Side-chain chemistry of a minibinder against a DjlA-domain protein

A helical protein surface that mixes aromatic and aliphatic side chains with charged ones poses a double problem: a binder has to cover the hydrophobic parts without leaving nearby charges cut off from water and unpaired. Here that surface belongs to a co-chaperone DjlA N-terminal domain-containing protein from Paraglaciecola, and the binder is a helical miniprotein of 94 residues.

Target sequence: MINSIQEWFKDQLETDNNDTQHTIELATAVLLYEVMRADHKFEQLEQNSYRNQLKNHFSLSGTELEILCKLSQSKADDAADYQQFTRVINDIYGADEKRAVLDSLWSVAYADHELSPDEDYTIRKIADLLYIPHSQFIQSKLSIKPD

Starting binder: SEDEELSEEERKRQRILIKHLIKILKVLIKLAKENGFDEIVENLEKLLAAVIALAGDTTKKASKKVNKIKRKVSLYFYYYKVFYSDEFDELLSQ

Predicted structure:
């Protein structure tokens, strides 16, 4: 019973990569969490933005949002790099969905109306791994940046 | 269109998926009840009812709904696997 069910979930969650064990929801949540923690300040406005972006992206109940937030923190703490998560997004999302993810990353970073160098660098790395063209990266940043 | 029928191969895969989702949901509901997680029980019972209602519906629209339920079940499954693994493994062995 246990092995069959665990193998079933492995088969359902597996992508073209040997390392992926993540849903699109979890992969997106980890990337947003990485931006939120990039400058190590953990400000309330950024935490609120992180939660709001997930809720809006995935139509989550309050319980589901809390579960996703706990899982994303656990996976981010265990991860050596972003590739296991960007791979899931690359396998599932097209350009429009990737743009929406990028917009959300900037929204978290600009939540307190300031952008740190660490946040900017983190978003650049993620966008590169998502194969987002530089013009789209800049367009997204400018569209989200506060006046 | 979303009202289009699934192919014979897709229907076979969907029947297997629905059977596994029902089995997993019953286990997750039992675990949530034993831990007193009333809101999780309520949410999982709604998912169980929804997937049962979709059994036998061979349209692409129903397939999309089943896959949405699968993603939510995966979220709960992974949560218990990570944070309640001892209880999870014990219940799954039944």
């Amino acid at each position: 019973m246990i092995n069959s069910i665990q193998e079933w979930f492995k088969d359902q969650l597996e992508t073209d990569n040997n390392d992926t064990q993540h849903t699109i929801e979890l992969a997106t949540a980890v990337l947003l969490y990485e931006v939120m923690r990039a400058d190590h300040k953990f400000e309330q406005l950024e935490q609120n933005s992180y939660r709001n972006q997930l809720k809006n992206h995935f139509s989550l109940s309050g319980t589901e949002l809390e579960i996703l937030c706990k899982l994303s923190q656990s996976k981010a703490d265990d991860a050596a790099d972003y590739q296991q998560f960007t791979r899931v997004i690359n396998d599932i999302y097209g350009a429009d969905e990737k743009r929406a993810v990028l917009d959300s990353l900037w929204s978290v970073a600009y939540a307190d109306h300031e952008l740190s160098p660490d946040e900017d660098y983190t978003i650049r790395k993620i966008a590169d791994l998502l194969y987002i063209p530089h013009s789209q990266f800049i367009q997204s940043k400018l569209s989200i940046k506060p006046d | 269109s979303e009202d289009e029928e699934l192919s014979e191969e897709e229907r076979k895969r969907q029947r297997i998926l629905i059977k596994h989702l029902i089995k997993i949901l019953k286990v997750l509901i039992k675990l949530a009840k034993e831990n007193g997680f009333d809101e999780i029980v309520e949410n999982l019972e709604k998912l169980l009812a929804a997937v049962i209602a979709l059994a036998g519906d061979t349209t692409k629209k129903a397939s999309k709904k089943v896959n949405k339920i699968k993603r939510k079940v995966s979220l709960y499954f992974y949560y218990y696997k990570v944070f309640y693994s001892d209880e999870f493994d014990e219940l799954l062995s039944q």

All structures are computed, and each effect on binding is judged from a model's assessment of the predicted interface, not from measurement. Mutations always refer to the binder.

1. F83L shrinks a helix 3 phenylalanine that rests against target K70 and L71. Predicted affinity is much lower than for the starting design, and the variant cannot be placed reliably on the target. Leucine is also hydrophobic, so the size or flat face of the ring probably matters.

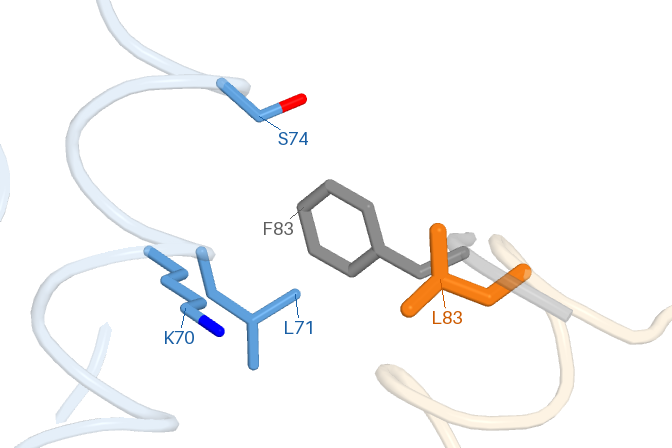
F83L overlaid on the earlier pose, with the old side chain gray, the new one orange, and target K70, L71 and S74 blue. Only one of the repeated predictions is pictured each time, with dashes for its possible hydrogen bonds; only those that persist from model to model count as bonds in the text.

2. Y79H replaces a helix 3 tyrosine lying against target I67. The modelled interaction gets weaker, with no dependable binding geometry. A smaller, more polar ring may be a poor cover for the target's isoleucine.

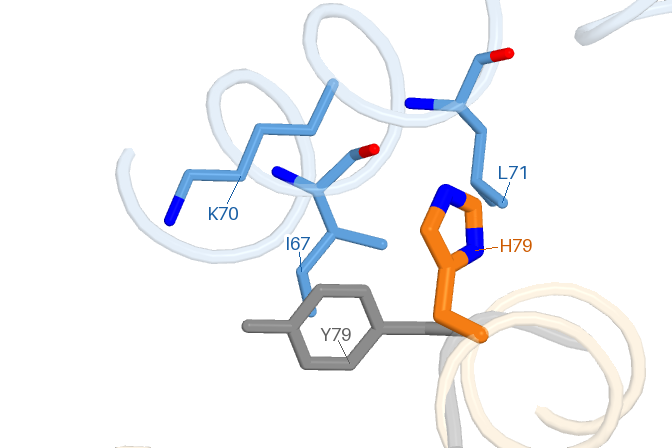
Y79H superimposed on the earlier pose, beside target I67, K70 and L71.

3. E39N/Y76Q/S93N changes three helices. Binder E39 in helix 2 hydrogen-bonds to target T63, Y76 in helix 3 contacts target E64 and I67, and S93 in helix 4 has no lasting partner. Predicted affinity falls sharply, and the pose becomes uncertain. Losing the ring or disturbing the hydrogen bond could be responsible, but the effects cannot be separated.

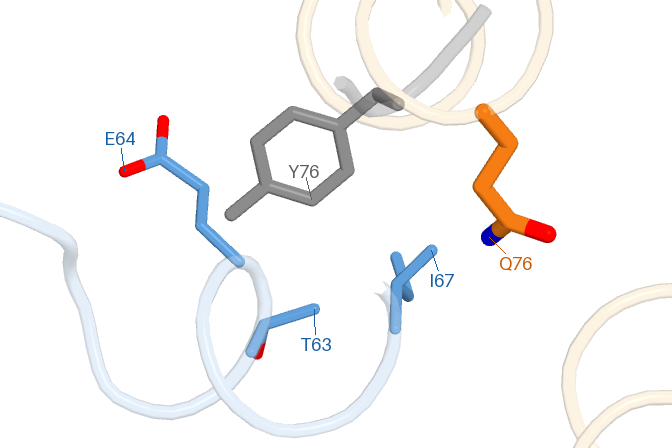
Y76Q with target T63, E64 and I67.

4. Y76I/L92I puts a branched aliphatic residue in place of the tyrosine over target E64 and I67, and alters a helix 4 leucine that makes no consistent contact. Predicted affinity is lower. No reliable pose emerges, though removal of the tyrosine, shared with variant 3, is the likelier cause.

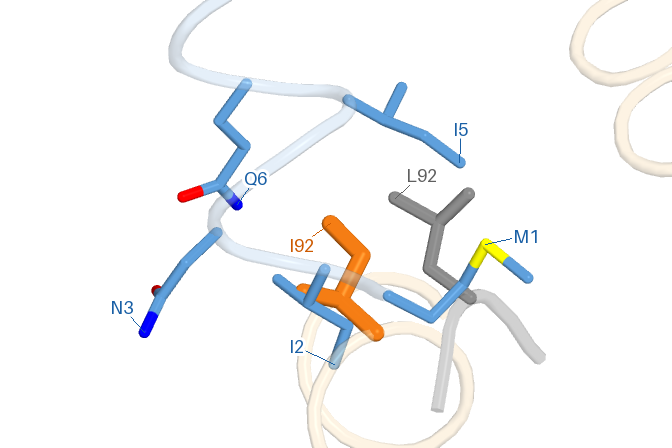
L92I laid onto the earlier pose, near target I2, I5 and Q6.

5. K72R/S74T makes conservative changes in helix 3, where K72 forms a salt bridge with target E64 and S74 touches target F9 and L13. The modelled interaction gets stronger, and this variant becomes the running best. Binder R72 keeps the bridge, T74 meets target F9 and H22, and binder Y76 gains a hydrogen bond to target E64. Better pairing of that carboxylate may help, as may threonine's extra methyl group, but neither mutation is tested alone.

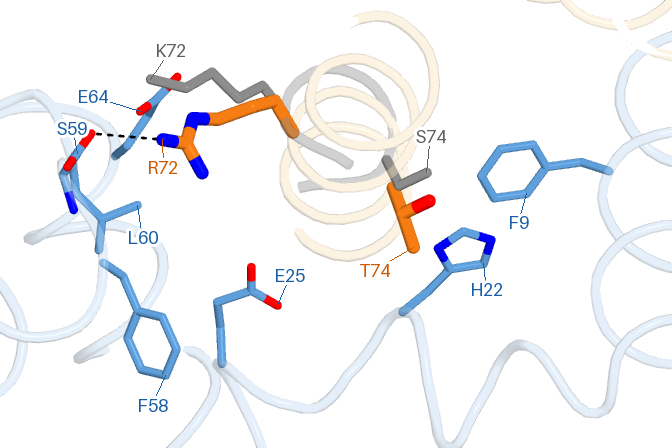
K72R/S74T amid target F9, H22, E25, S59 and E64.

6. E39L/F77A removes the glutamate that hydrogen-bonds to target T63 and the helix 3 ring that contacts target Q6 and F9. Predicted affinity is far below that of the running best, and the binder's placement is unresolved. Leucine cannot make the side-chain hydrogen bond and alanine probably leaves a gap, so either could contribute.

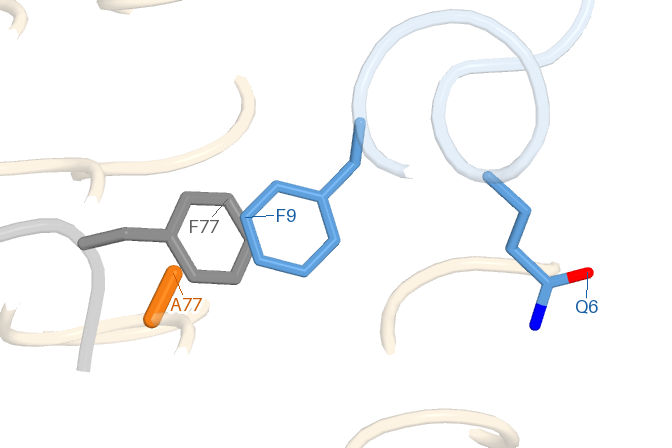
F77A next to target Q6 and F9.

7. K70R/Y76I changes binder K70 in helix 3, which only grazes target Q12, and binder Y76, which now hydrogen-bonds to target E64 while covering I67. The modelled interaction gets much weaker, leaving no trustworthy pose. Isoleucine offers neither ring nor hydroxyl, which fits the earlier losses at position 76, although K70R may share the blame.

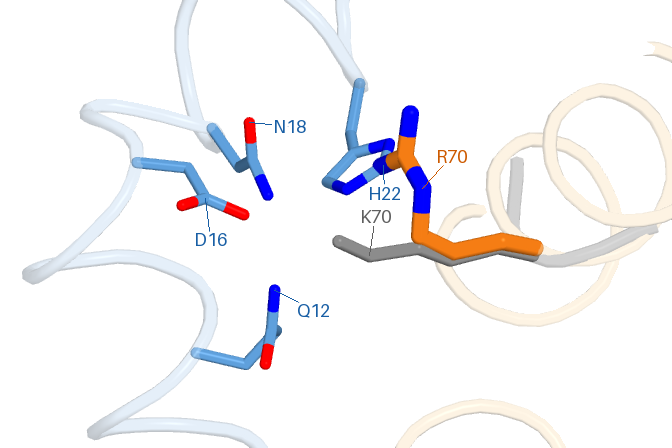
K70R overlaid on the earlier pose, with target Q12, D16, N18 and H22.

8. L92I comes alone, in a background where binder L92 touches target I2 and Q6. Predicted affinity is essentially unchanged, and the mutation is not kept. The isoleucine contacts only target I2, and binder T74 loses its contact with target F9. This tolerance points toward Y76I as the cause in variant 4, though the backgrounds differ.

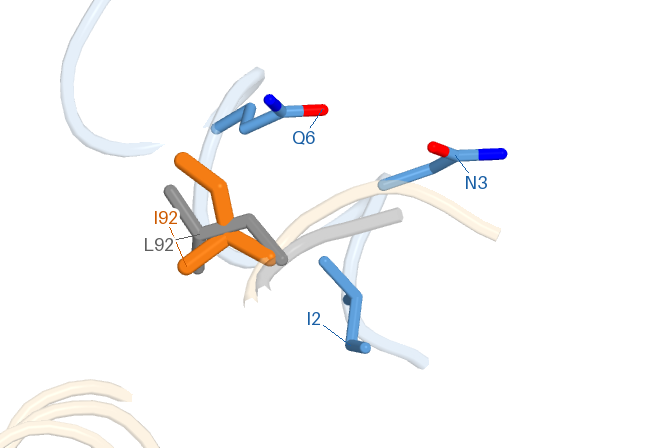
L92I alongside target I2, N3 and Q6.

9. R71L replaces a helix 3 arginine that leans on target H22 and forms a salt bridge with target E25. The modelled interaction weakens. Leucine still reaches E25 but presents only hydrocarbon to the acid, so the lost charge pair is the likely cost.

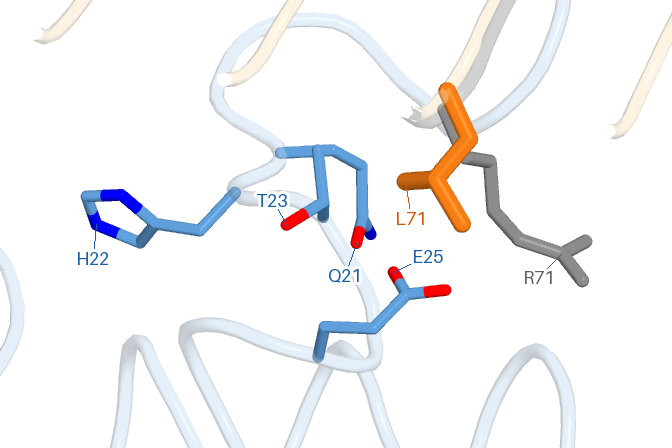
R71L facing target Q21, H22, T23 and E25.

10. R71W exchanges the same arginine, the partner of target H22 and E25, for a large aromatic residue. Predicted affinity is again lower. Tryptophan lies against E25 without a salt bridge, which, together with the leucine result, suggests that bulk cannot stand in for positive charge here.

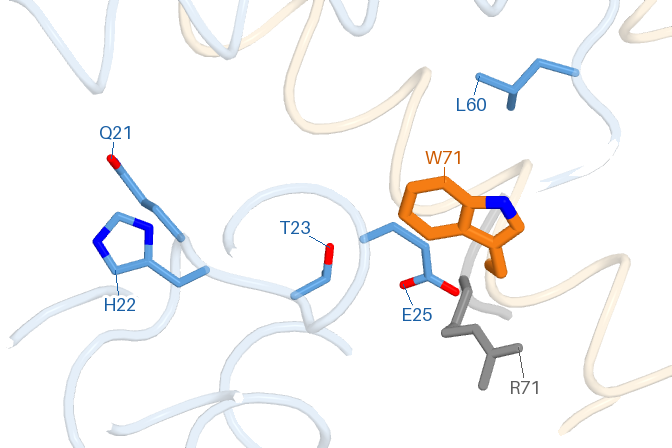
R71W with target H22, E25 and L60.

11. K68F replaces a helix 3 lysine that only brushes target S59. Predicted affinity is higher, and the mutation joins the running best. The phenylalanine makes no persistent target contact, so the contacts do not explain the gain.

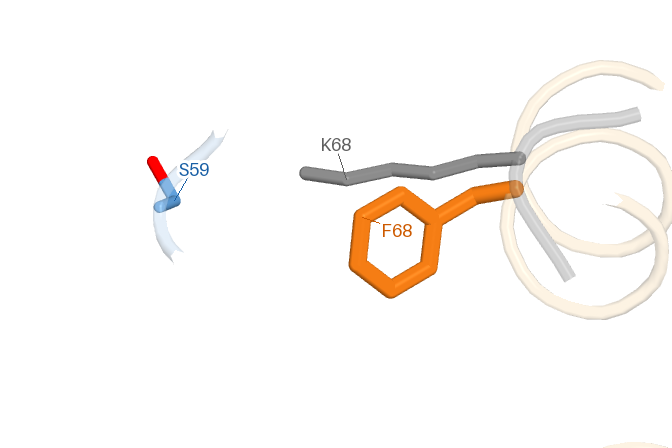
K68F near target S59.

12. H20W/S85P enlarges a helix 1 histidine that sits against target W8, and changes a helix 4 serine with no regular target partner. The modelled interaction strengthens, and both mutations are carried forward. Binder W20 spreads across target I2, S4, I5 and W8, while P85 still has no stable contact. Elsewhere, binder L92 picks up target Q6 and binder K23 lets go of target I5. Broader coverage by the indole is a plausible reason, but the proline could also act by stiffening the backbone.

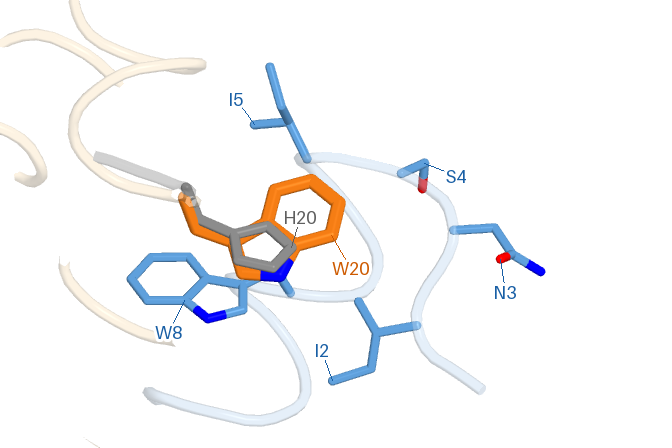
H20W among target I2, N3, S4, I5 and W8.

13. Y78E/F88L/L92I changes Y78 in helix 3, which contacts target L13, Q21 and L71. In helix 4, F88 skims target Q6 and L92 touches target I5 and Q6. Predicted affinity rises, making this the running best. Binder E78 stays against target L71 and adds a salt bridge to target K75, while binder L88 has no lasting contact and I92 keeps the leucine's partners. Binder I40 gains target I67, and binder F83 loses target L71. The new charge pair may outweigh the lost aromatic contacts, though no variant isolates it.

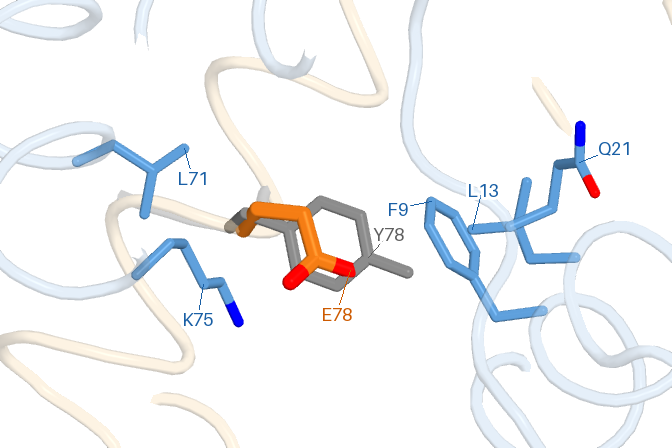
Y78E with target L13, Q21, L71 and K75.

14. L17M/F77W alters a helix 1 leucine beside target W8 and the phenylalanine that now covers target I5 and F9. The modelled interaction is about as strong as before, so the running best stays. Both new residues keep the same partners, and binder F83 regains target L71. These positions appear to accept other sizeable hydrophobic side chains, unless opposing effects cancel.

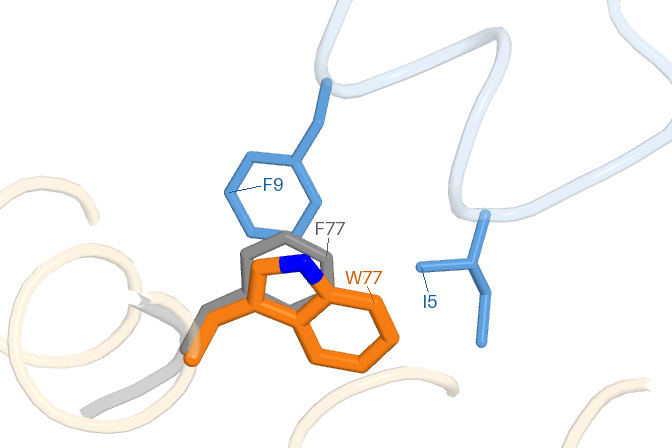
F77W beside target I5 and F9.

15. L47H changes a helix 2 leucine that has no sustained contact with the target. Predicted affinity is higher, and the mutation is kept. Binder H47 hydrogen-bonds to target E64, and binder F68 now settles against target S59. Because the mutation comes alone, the gain belongs to it, probably through an added polar partner for the carboxylate.

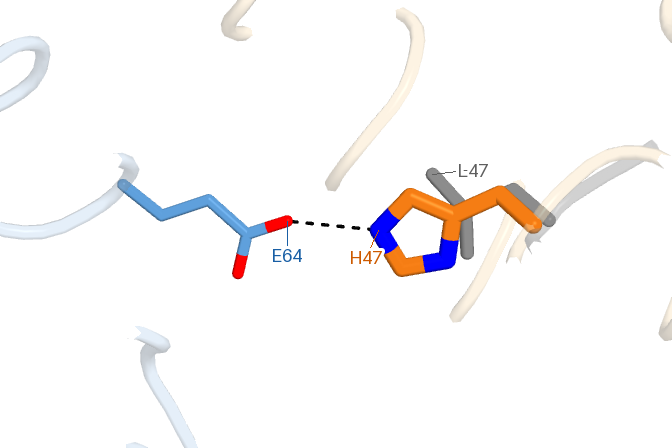
L47H and target E64.

16. W20L/R72H replaces the indole spanning target I2, S4, I5 and W8, along with the arginine that now bridges target E25 and E64 and hydrogen-bonds to the backbone of target S59. The modelled interaction becomes far weaker. Binder L20 retains only target W8, binder H72 touches and hydrogen-bonds to target E64 without any salt bridge, and binder V27 loses target I5. Histidine is shorter than arginine and mostly neutral, so both lost charge pairing and reduced hydrophobic cover are plausible causes.

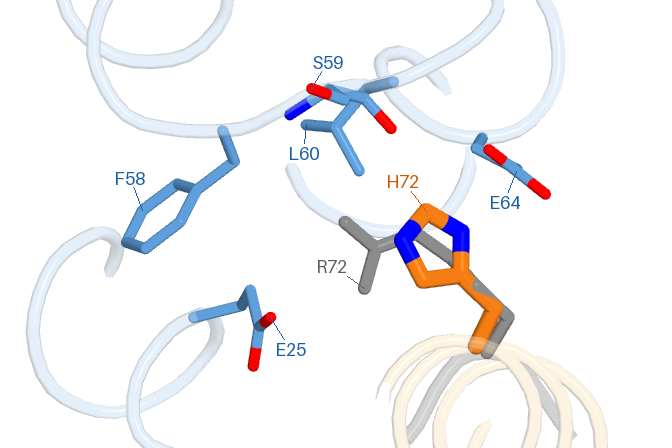
R72H surrounded by target E25, F58, S59, L60 and E64.

17. H47Q/K70Y changes the histidine bonded to target E64 and a binder lysine in marginal contact with target W8 and Q12. Predicted affinity drops steeply. Binder Q47 scarcely reaches target E64, although binder R72 now lies against that glutamate. Binder Y70 meets target F9 and L13, while binder L17 loses target W8 and binder W20 loses target I2 and S4. The tyrosine may push helix 1 aside, and the missing hydrogen bond may add to the cost.

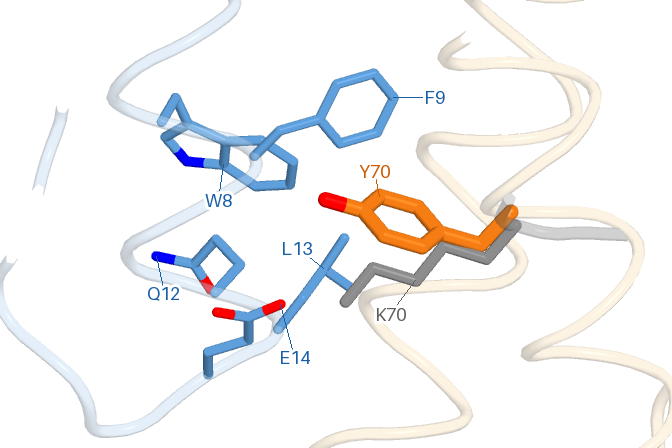
K70Y near target W8, F9, Q12 and L13.

The overall best is variant 15, which carries H20W/L47H/K68F/K72R/S74T/Y78E/S85P/F88L/L92I. Its predicted affinity is much higher than that of the starting design, and its interface is modelled with confidence.

Final binder: SEDEELSEEERKRQRILIKWLIKILKVLIKLAKENGFDEIVENLEKHLAAVIALAGDTTKKASKKVNFIKRRVTLYFEYYKVFYPDELDELISQ

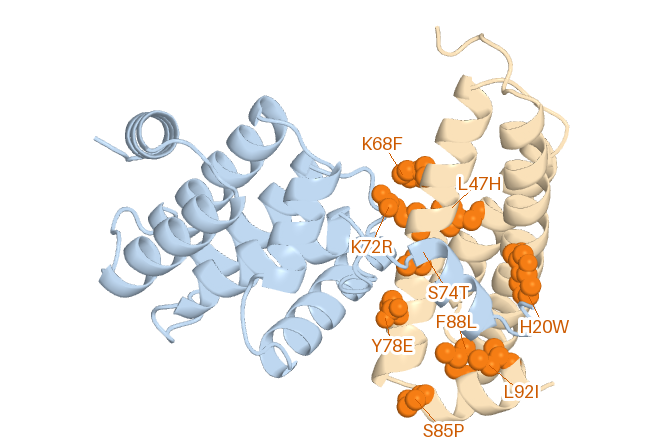
The whole final complex, with the target pale blue, the binder pale orange, and side chains that differ from the start as orange spheres.

The predictions favor a binder that covers two hydrophobic areas and pairs the charges beside them, with helix 3 carrying most of the interface. The area around target I5, W8 and F9 suits large nonpolar side chains, supplied by binder L17, W20, I24 and F77. The stretch from target I67 to L71 suits aromatic rings at binder positions 76, 79 and 83, supported by aliphatic L75 and V82.

Among the polar contacts, the models favor arginines at binder positions 71 and 72 for target E25 and E64, and hydrogen bonds to that same E64 from binder H47 and Y76. An acid at binder position 78 complements target K75, though its support, like that for binder W20 and R72, comes from combined mutations. Binder F68 is favored for reasons that remain unclear. The predictions argue against shrinking the interface aromatics, trading the arginines for uncharged residues and, more tentatively, putting a bulky ring at binder position 70.